# Design review: an antibody Fv against a stress-response A/B barrel protein

The target is a stress-response A/B barrel domain-containing protein from Pseudomonadota.

Target sequence: MIHHLVLWQVRDDVADKAATLAEFKQRLEALIPLIPEIRLLRVGINELEGPTASDIALISSFNSWDDLDAYQNHPAHQEVVAFVKGVASERRAVDWAD

Starting Fv, numbered sequentially along each chain: VH: EVQLVESGGGLVQPGGSLRLSCAASGFSLSNDEMSWVRQAPGKGLEWVSVINQRDKAYYADSVKGRFTISRHNSKNTLYLQMNSLRAEDTAVYYCARQDWIKYVWGQGTTVTVSS VL: DIVMTQSPSFLSASVGDRVTITCRASQGIANAVAWYQQKPGKAPKLLIYAASILASGVPSRFSGSGSGTEFTLTISSLQPEDFATYYCQQDFSRTAKTFGQGTKLEIK

Backbone model:
Amino acid sequence: MIHHLVLWQVRDDVADKAATLAEFKQRLEALIPLIPEIRLLRVGINELEGPTASDIALISSFNSWDDLDAYQNHPAHQEVVAFVKGVASERRAVDWAD
Amino acid sequence: EVQLVESGGGLVQPGGSLRLSCAASGFSLSNDEMSWVRQAPGKGLEWVSVINQRDKAYYADSVKGRFTISRHNSKNTLYLQMNSLRAEDTAVYYCARQDWIKYVWGQGTTVTVSS
Amino acid sequence: DIVMTQSPSFLSASVGDRVTITCRASQGIANAVAWYQQKPGKAPKLLIYAASILASGVPSRFSGSGSGTEFTLTISSLQPEDFATYYCQQDFSRTAKTFGQGTKLEIK
């Protein structure tokens, strides 16, 4: 089982941060029916403010490293990446097997 | 301060081999997609190769089977092994970080393939 | 591979002019376009990413627009330091990050 965790910050200059985060979450969750390699995909919008807080998180899992690669290369995923590039200022990721 | 510094360019005969290096500082290569891009004299930019976070590599058709991209995470260094070199491989070779919104280019290293 | 086609290949303009460079993708790529400026003997410098987001330290006279298959780079008032070659690049594909053929912007 491969786990893929991602944290993002949204840009300070977006017009409506709450609406942006809602669309970000909706677009990520919409991948579930489109990408069969996804075993788990959950999106969380941060509710605890602080100097080290991120704005939005993805928690996902895949059966293999090849399945993670298939997910990341999938055209539907690339549409989400294009959206994210326009609204996010920071991205951090952790990937591991267990 | 994020930097990429290429090295290993030089003059080589057709059919020869050369290994380019790209030393990264200010970030870890292990978390990023990294590319090699080349520019022949007086010509435009040509994408050559990309390596993803899992070391899966993809190549332009013009170099496939002859070039190998790789990295050494503990040295924080990207490599391009170039075999069976041809005159048309003559170019400045740049390494580039093109991972998501993180865009960094090295200064380039020159490869000249001629008799 | 996704083919990026730039126009024009050459552009002659004067300081103070407004110039526009166009890039067309062979398939829909959402906003996954970057624009670069390159001067002779130098590495490319990022101007715009995600079709319209200005890179840090880039003057506001540069702007980008477009989505899908058609993209533009605009310089609103040309300065002496803007005479260079400009490239678009798509990064919609994670397996081939192809460039347009370039636009050389020359002083008139």

All structures and binding effects described here are computed predictions, and none has been measured.

## VH R54K, VL A30P and VL N31G

In the starting Fv, the initial parent sequence, VH R54 lies against target W65 and forms a salt bridge with target D69. VL A30 grazes target E79 and A82, and VL N31 rests on A82 and hydrogen-bonds to its backbone.

Versus the parent sequence, this mutant is predicted to bind worse and is dropped. VH K54 keeps target W65 but loses the salt bridge, VL P30 meets target E79, and VL G31 makes no lasting contact. A new hydrogen bond from VH N52 to target D69 apparently does not make up for the lost polar contacts.

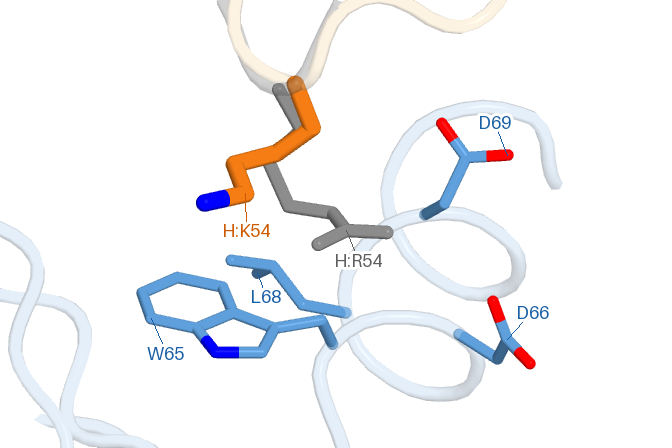
VH R54K with target W65, D66, L68 and D69, showing the old side chain in gray, the new one in orange and target residues in blue. Throughout, dashed lines are the polar contacts of just the one model drawn; the text follows the consensus of the predictions, so the two can differ.

## VL Y49R, VL I53F and VL F92L

VL Y49, a framework residue, brushes target K85, and VL I53 sits against target R11. VL F92 covers target Q78 and E79, with a backbone hydrogen bond to Q78.

Set against the parent sequence, the mutant's modelled binding is far inferior, and it is discarded. No reliable complex emerges. An arginine near target K85 could be repelled, but there are no contacts to test that idea.

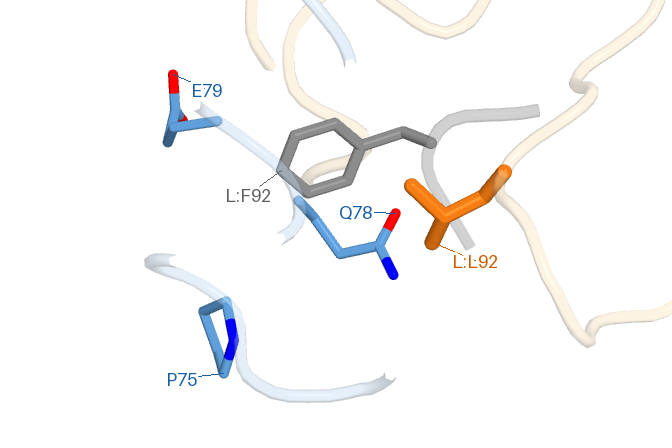
VL F92L with target P75, Q78 and E79.

## VL A50V and VL F92L

VL A50 sits against target K85 in CDR-L2, while VL F92 lies on target Q78 and E79 in CDR-L3.

The pair appears to compromise predicted binding, so the parent sequence stays. VL L92 preserves the phenylalanine's contacts, which suggests that it did not cause the previous collapse alone. VL V50 also reaches target A82, and VL N31 loses its hydrogen bond there. The branched valine may crowd this helix.

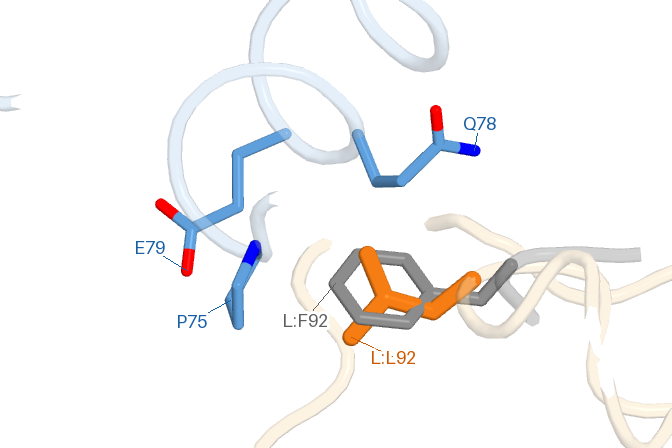
VL F92L beside target P75, Q78 and E79.

## VH Q98E and VH W100F

Both edits lie in CDR-H3. VH Q98 has no persistent target contact, whereas VH W100 spreads across target W8, V84, K85, A88, S89, E90 and R91.

In this mutant, the binder's modelled hold on the target is stronger, and it becomes the parent sequence. VH F100 gives up target W8 and S89 but keeps the rest, so the smaller ring may sit more comfortably between helix and strand. VH E98 makes no steady contact, though its charge could complement target K85 and R91 from a distance. The two effects cannot be separated.

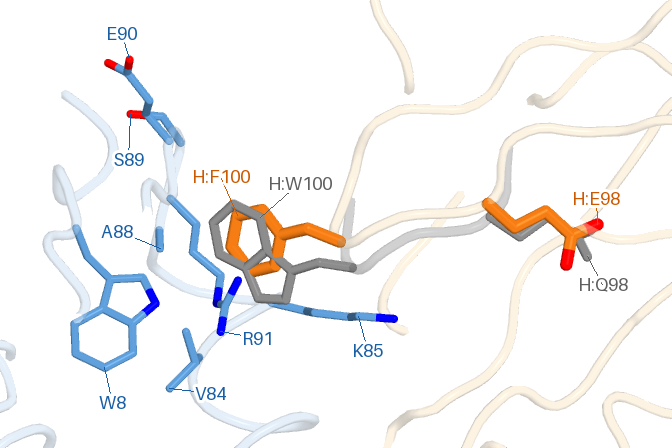
VH W100F and VH Q98E with target W8, V84, K85, A88, S89, E90 and R91.

## VH N52K and VL R94P

VH N52 only skims target D69. VL R94 lies along target Q72 and Q78 and hydrogen-bonds to Q72.

The predicted effect on binding is favorable, and both edits join the parent sequence. VH K52 grazes target N73, VL P94 rests on target N73 and Q78, and VH K56 now lies against target D69. Proline may stiffen CDR-L3 enough to offset the lost hydrogen bond, or the added lysine may suit the acidic surface nearby.

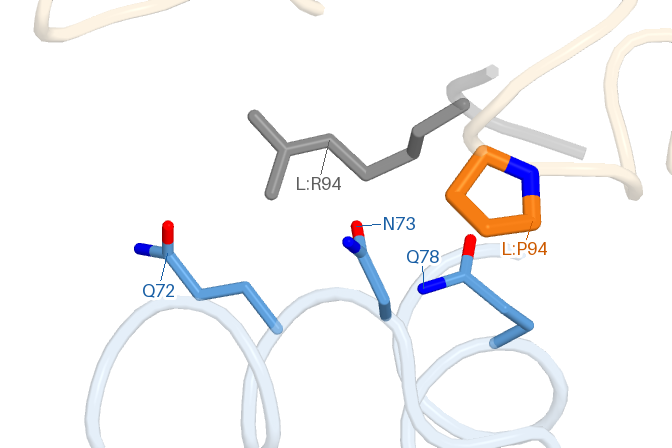
VL R94P with target Q72, N73 and Q78.

## VH R54K and VH F100G

VH R54 bridges to target D69 beside W65, and VH F100 covers target V84, K85, A88, E90 and R91.

Versus the parent sequence, this mutant is expected to bind worse and is not kept. VH K54 again misses the salt bridge. VH G100 hardly reaches target K85 and R91, and VH I101 shifts from target K85 to A88. Removing the ring probably leaves nonpolar surface uncovered, although the lysine may share the cost.

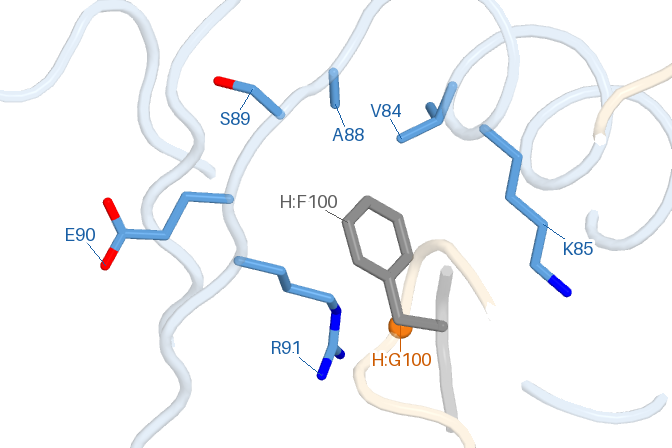
VH F100G with target V84, K85, A88, S89, E90 and R91.

## VH I101Y and VL F92R

VH I101 nestles against target K85 and S89, and VL F92 lies over target Q78 and E79.

The mutant's computed binding proves far inferior, leaving the parent sequence in place. The complex has no dependable arrangement. Tyrosine may be too bulky at VH 101, and arginine may be a poor replacement for a flat ring despite the nearby target E79, but both explanations are conjecture.

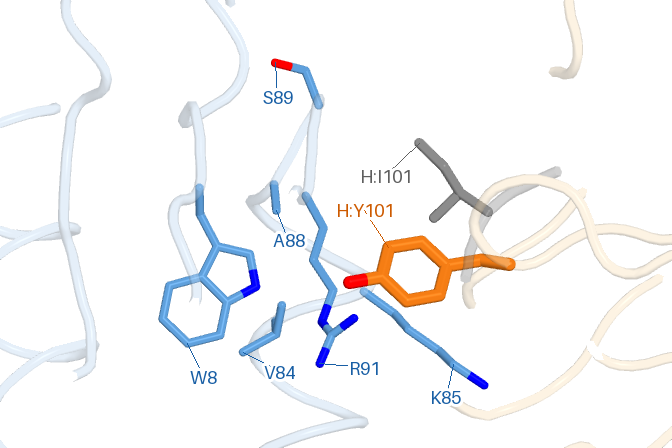
VH I101Y with target W8, V84, K85, A88, S89 and R91.

## VL Y49F, VL F92E and VL P94T

VL Y49 lightly touches target K85. In CDR-L3, VL F92 contacts target Q78 and E79, and VL P94 contacts target N73 and Q78.

These edits appear to compromise predicted binding severely and are rejected. Again the Fv finds no convincing position on the target. A glutamate beside target E79 could be repelled, and losing proline could loosen the loop.

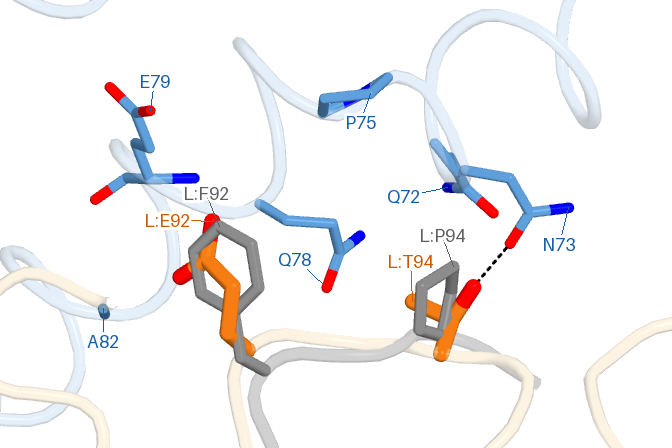
VL F92E and VL P94T with target Q72, N73, P75, Q78, E79 and A82.

## VH D99E, VL N31T and VL T95N

Neither VH D99 nor VL T95 touches the target consistently. VL N31 rests on target A82 and hydrogen-bonds to its backbone.

The binder's predicted hold is stronger in this mutant, and all three edits pass into the parent sequence. VL T31 keeps the hydrogen bond without the packing, while VH E99 and VL N95 make no steady contact. VL I53 gains target G86, but VH K56 no longer packs against target D69, nor VL P94 against target Q78. These small shifts do not clearly explain the gain.

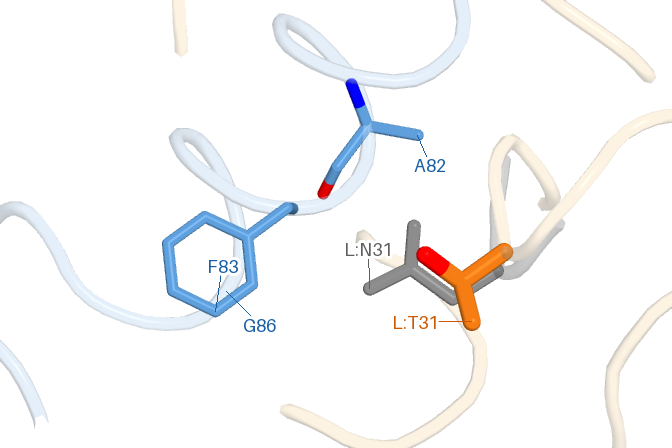
VL N31T with target A82, F83 and G86.

## VH R54K and VL I53D

VH R54 contacts target W65 and pairs with target D69. VL I53 lies against target R11 and G86.

The computed effect on binding is strongly unfavorable, and neither edit is retained. VL D53 forms a salt bridge with target R11, but VH K54 once more lacks the one to D69. VL T31 loses its hydrogen bond to target A82, and VL A50 leaves target K85. An exposed ion pair may be poor compensation for the isoleucine's packing and the other lost contacts.

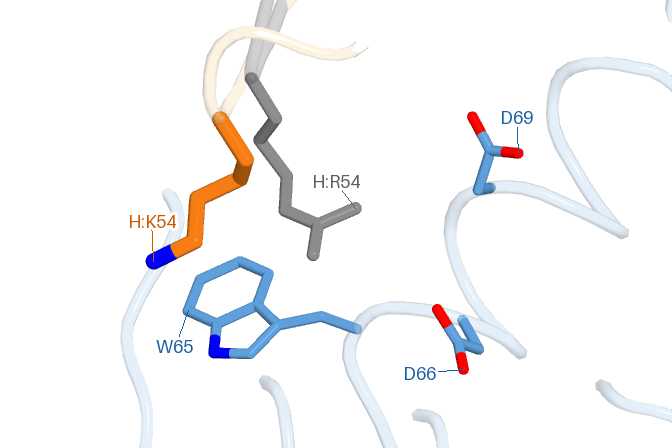
VH R54K with target W65, D66 and D69.

## VH Y103A and VL I53S

VH Y103 makes only glancing contact with target K85, and VL I53 covers target R11 and G86.

Versus the parent sequence, this mutant is predicted to bind far worse and is set aside. VL S53 hydrogen-bonds to target R11, and VH A103 has no stable contact. Target K85 loses both VH I101 and VL A50 and now lies near the like-charged VL K97. The VL T31 hydrogen bond also goes. As with aspartate, a small polar residue at VL 53 may unseat the light chain, though the missing tyrosine could also have supported CDR-H3.

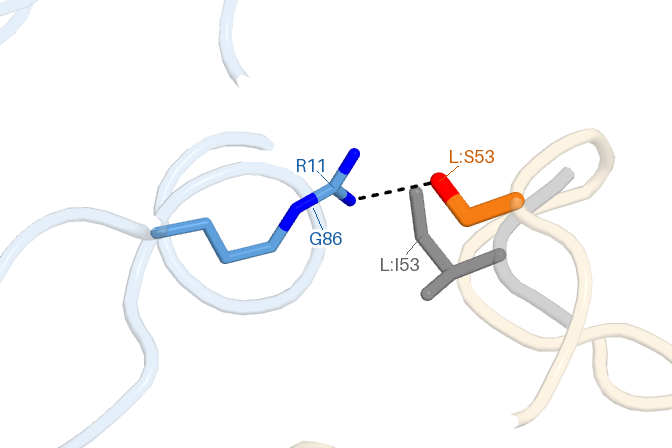
VL I53S with target R11 and G86.

## VH I101N and VL F92S

VH I101 supplies nonpolar contact to target K85 and S89, as VL F92 does to target Q78 and E79.

Compared with the parent sequence, modelled binding is far inferior, and the mutant is dropped. No trustworthy pose is available to inspect. Making both side chains polar plausibly removes too much hydrophobic contact.

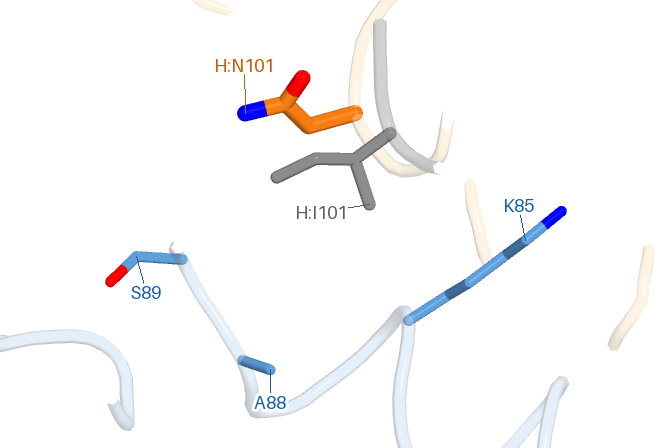
VH I101N with target K85, A88 and S89, with the mutant laid onto the parent sequence's pose.

## VH F100W and VL F92Y

VH F100 rests on target V84, K85, A88, E90 and R91, and VL F92 on target Q78 and E79.

The pair appears to weaken predicted binding, so the parent sequence stands. VL Y92 keeps its packing and adds a hydrogen bond to target E79. The restored VH W100 misses target E90, and VH I101 loses target S89. The larger ring may displace its neighbor, or the new hydroxyl may not repay the cost of shedding water.

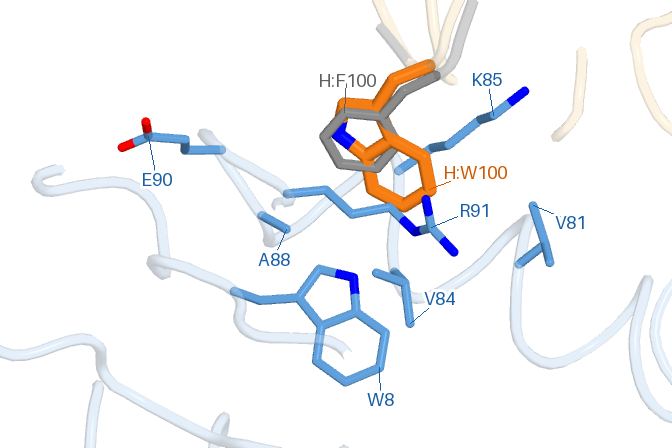
VH F100W with target W8, V81, V84, K85, A88, E90 and R91.

## VH I101Y and VL F92Y

The edited residues are VH I101, against target K85 and S89, and VL F92, against target Q78 and E79.

Here the binder's modelled hold is much weaker, and the edits are discarded. Both tyrosines gain hydrogen bonds, VH Y101 to the backbone of target S89 and VL Y92 to target E79. However, target K85 loses VH 101 and VL A50, VH F100 loses target E90, and the VL T31 hydrogen bond breaks. The previous mutant also carries VL F92Y and suffers less, which casts suspicion on VH I101Y.

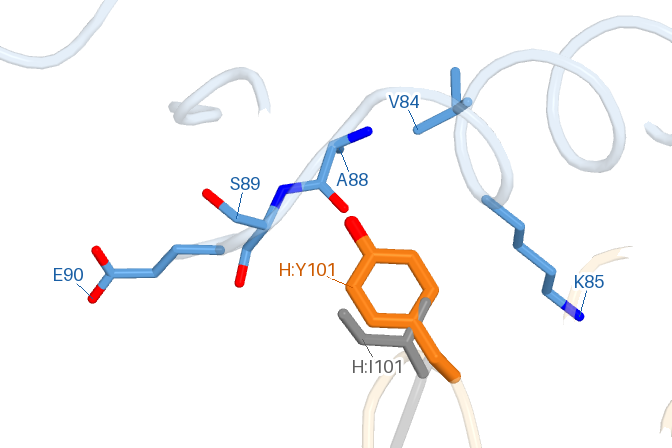
VH I101Y with target V84, K85, A88, S89 and E90.

## VH F100W and VL T31N

Both edits restore starting residues. VH F100 contacts target V84, K85, A88, E90 and R91, and VL T31 hydrogen-bonds to the backbone of target A82.

The predicted effect on binding is unfavorable, and the parent sequence is kept. VL N31 retains the hydrogen bond and regains its packing on target A82. VH W100 trades target V84 for S89, which VH I101 again loses. That repeated loss suggests phenylalanine fits this loop better, although the edit is never tested alone.

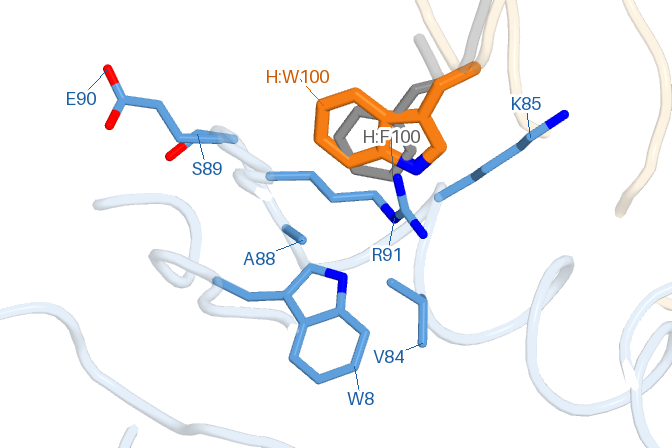
VH F100W with target W8, V84, K85, A88, S89, E90 and R91.

## VH I101K and VL D91Y

Both old residues meet target K85. VH I101 lies against it and target S89, while VL D91 forms a salt bridge with it.

Versus the parent sequence, this mutant is expected to bind far worse and is rejected. VL Y91 touches target K85 without pairing its charge, and VH K101 makes no lasting contact. VL A50 and VL T31 lose their contacts too. Removing an acid and adding a base beside the target lysine probably disfavors the original fit.

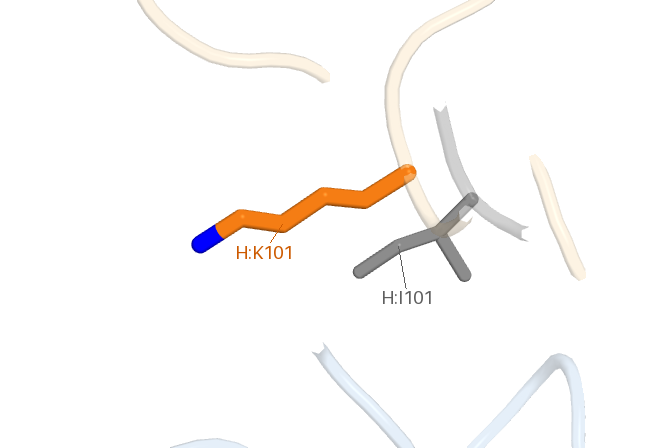
VH I101K with the parent binder laid onto the mutant's pose, where no target residue is close enough to draw.

## The best design and what the target wants

The best design carries VH N52K, Q98E, D99E and W100F with VL N31T, R94P and T95N. It is predicted to bind far better than the starting Fv, and its interface is modelled with confidence.

Final sequence: VH: EVQLVESGGGLVQPGGSLRLSCAASGFSLSNDEMSWVRQAPGKGLEWVSVIKQRDKAYYADSVKGRFTISRHNSKNTLYLQMNSLRAEDTAVYYCAREEFIKYVWGQGTTVTVSS VL: DIVMTQSPSFLSASVGDRVTITCRASQGIATAVAWYQQKPGKAPKLLIYAASILASGVPSRFSGSGSGTEFTLTISSLQPEDFATYYCQQDFSPNAKTFGQGTKLEIK

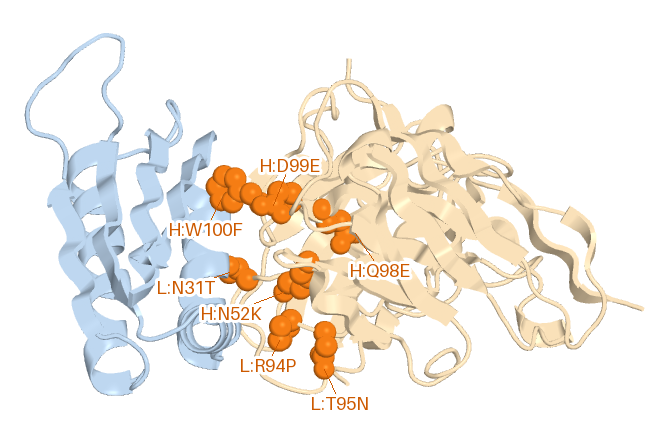
The whole final complex, with the target in pale blue, the binder in pale orange and side chains that differ from the start as orange spheres.

The predictions favor an interface centered on target K85, with VL D91 pairing its charge and VH I101 and a small VL A50 packed against it. Beside them, VH 100 suits an aromatic ring over target V84, A88, E90 and R91, with phenylalanine preferred to tryptophan or glycine. Every mutant replacing the compact, nonpolar VH I101 fares far worse.

Along the target's helical surface, the favored residues are VL F92 on Q78 and E79, VL P94 on N73, and VL T31 bonding to the A82 backbone. VH Q53 adds a hydrogen bond to target Q72. At the edges, VL I53 covers target R11 and G86, and VH R54 lies on target W65 while making a salt bridge to D69 that lysine never reproduces.

The predictions argue against new positive charge near target K85, extra bulk at VL 50 or VH 101, and trading hydrophobic packing for polar contacts. New hydrogen bonds and salt bridges repeatedly appear in mutants with weaker computed binding. Because every mutant combines edits, these preferences for individual positions remain inferences.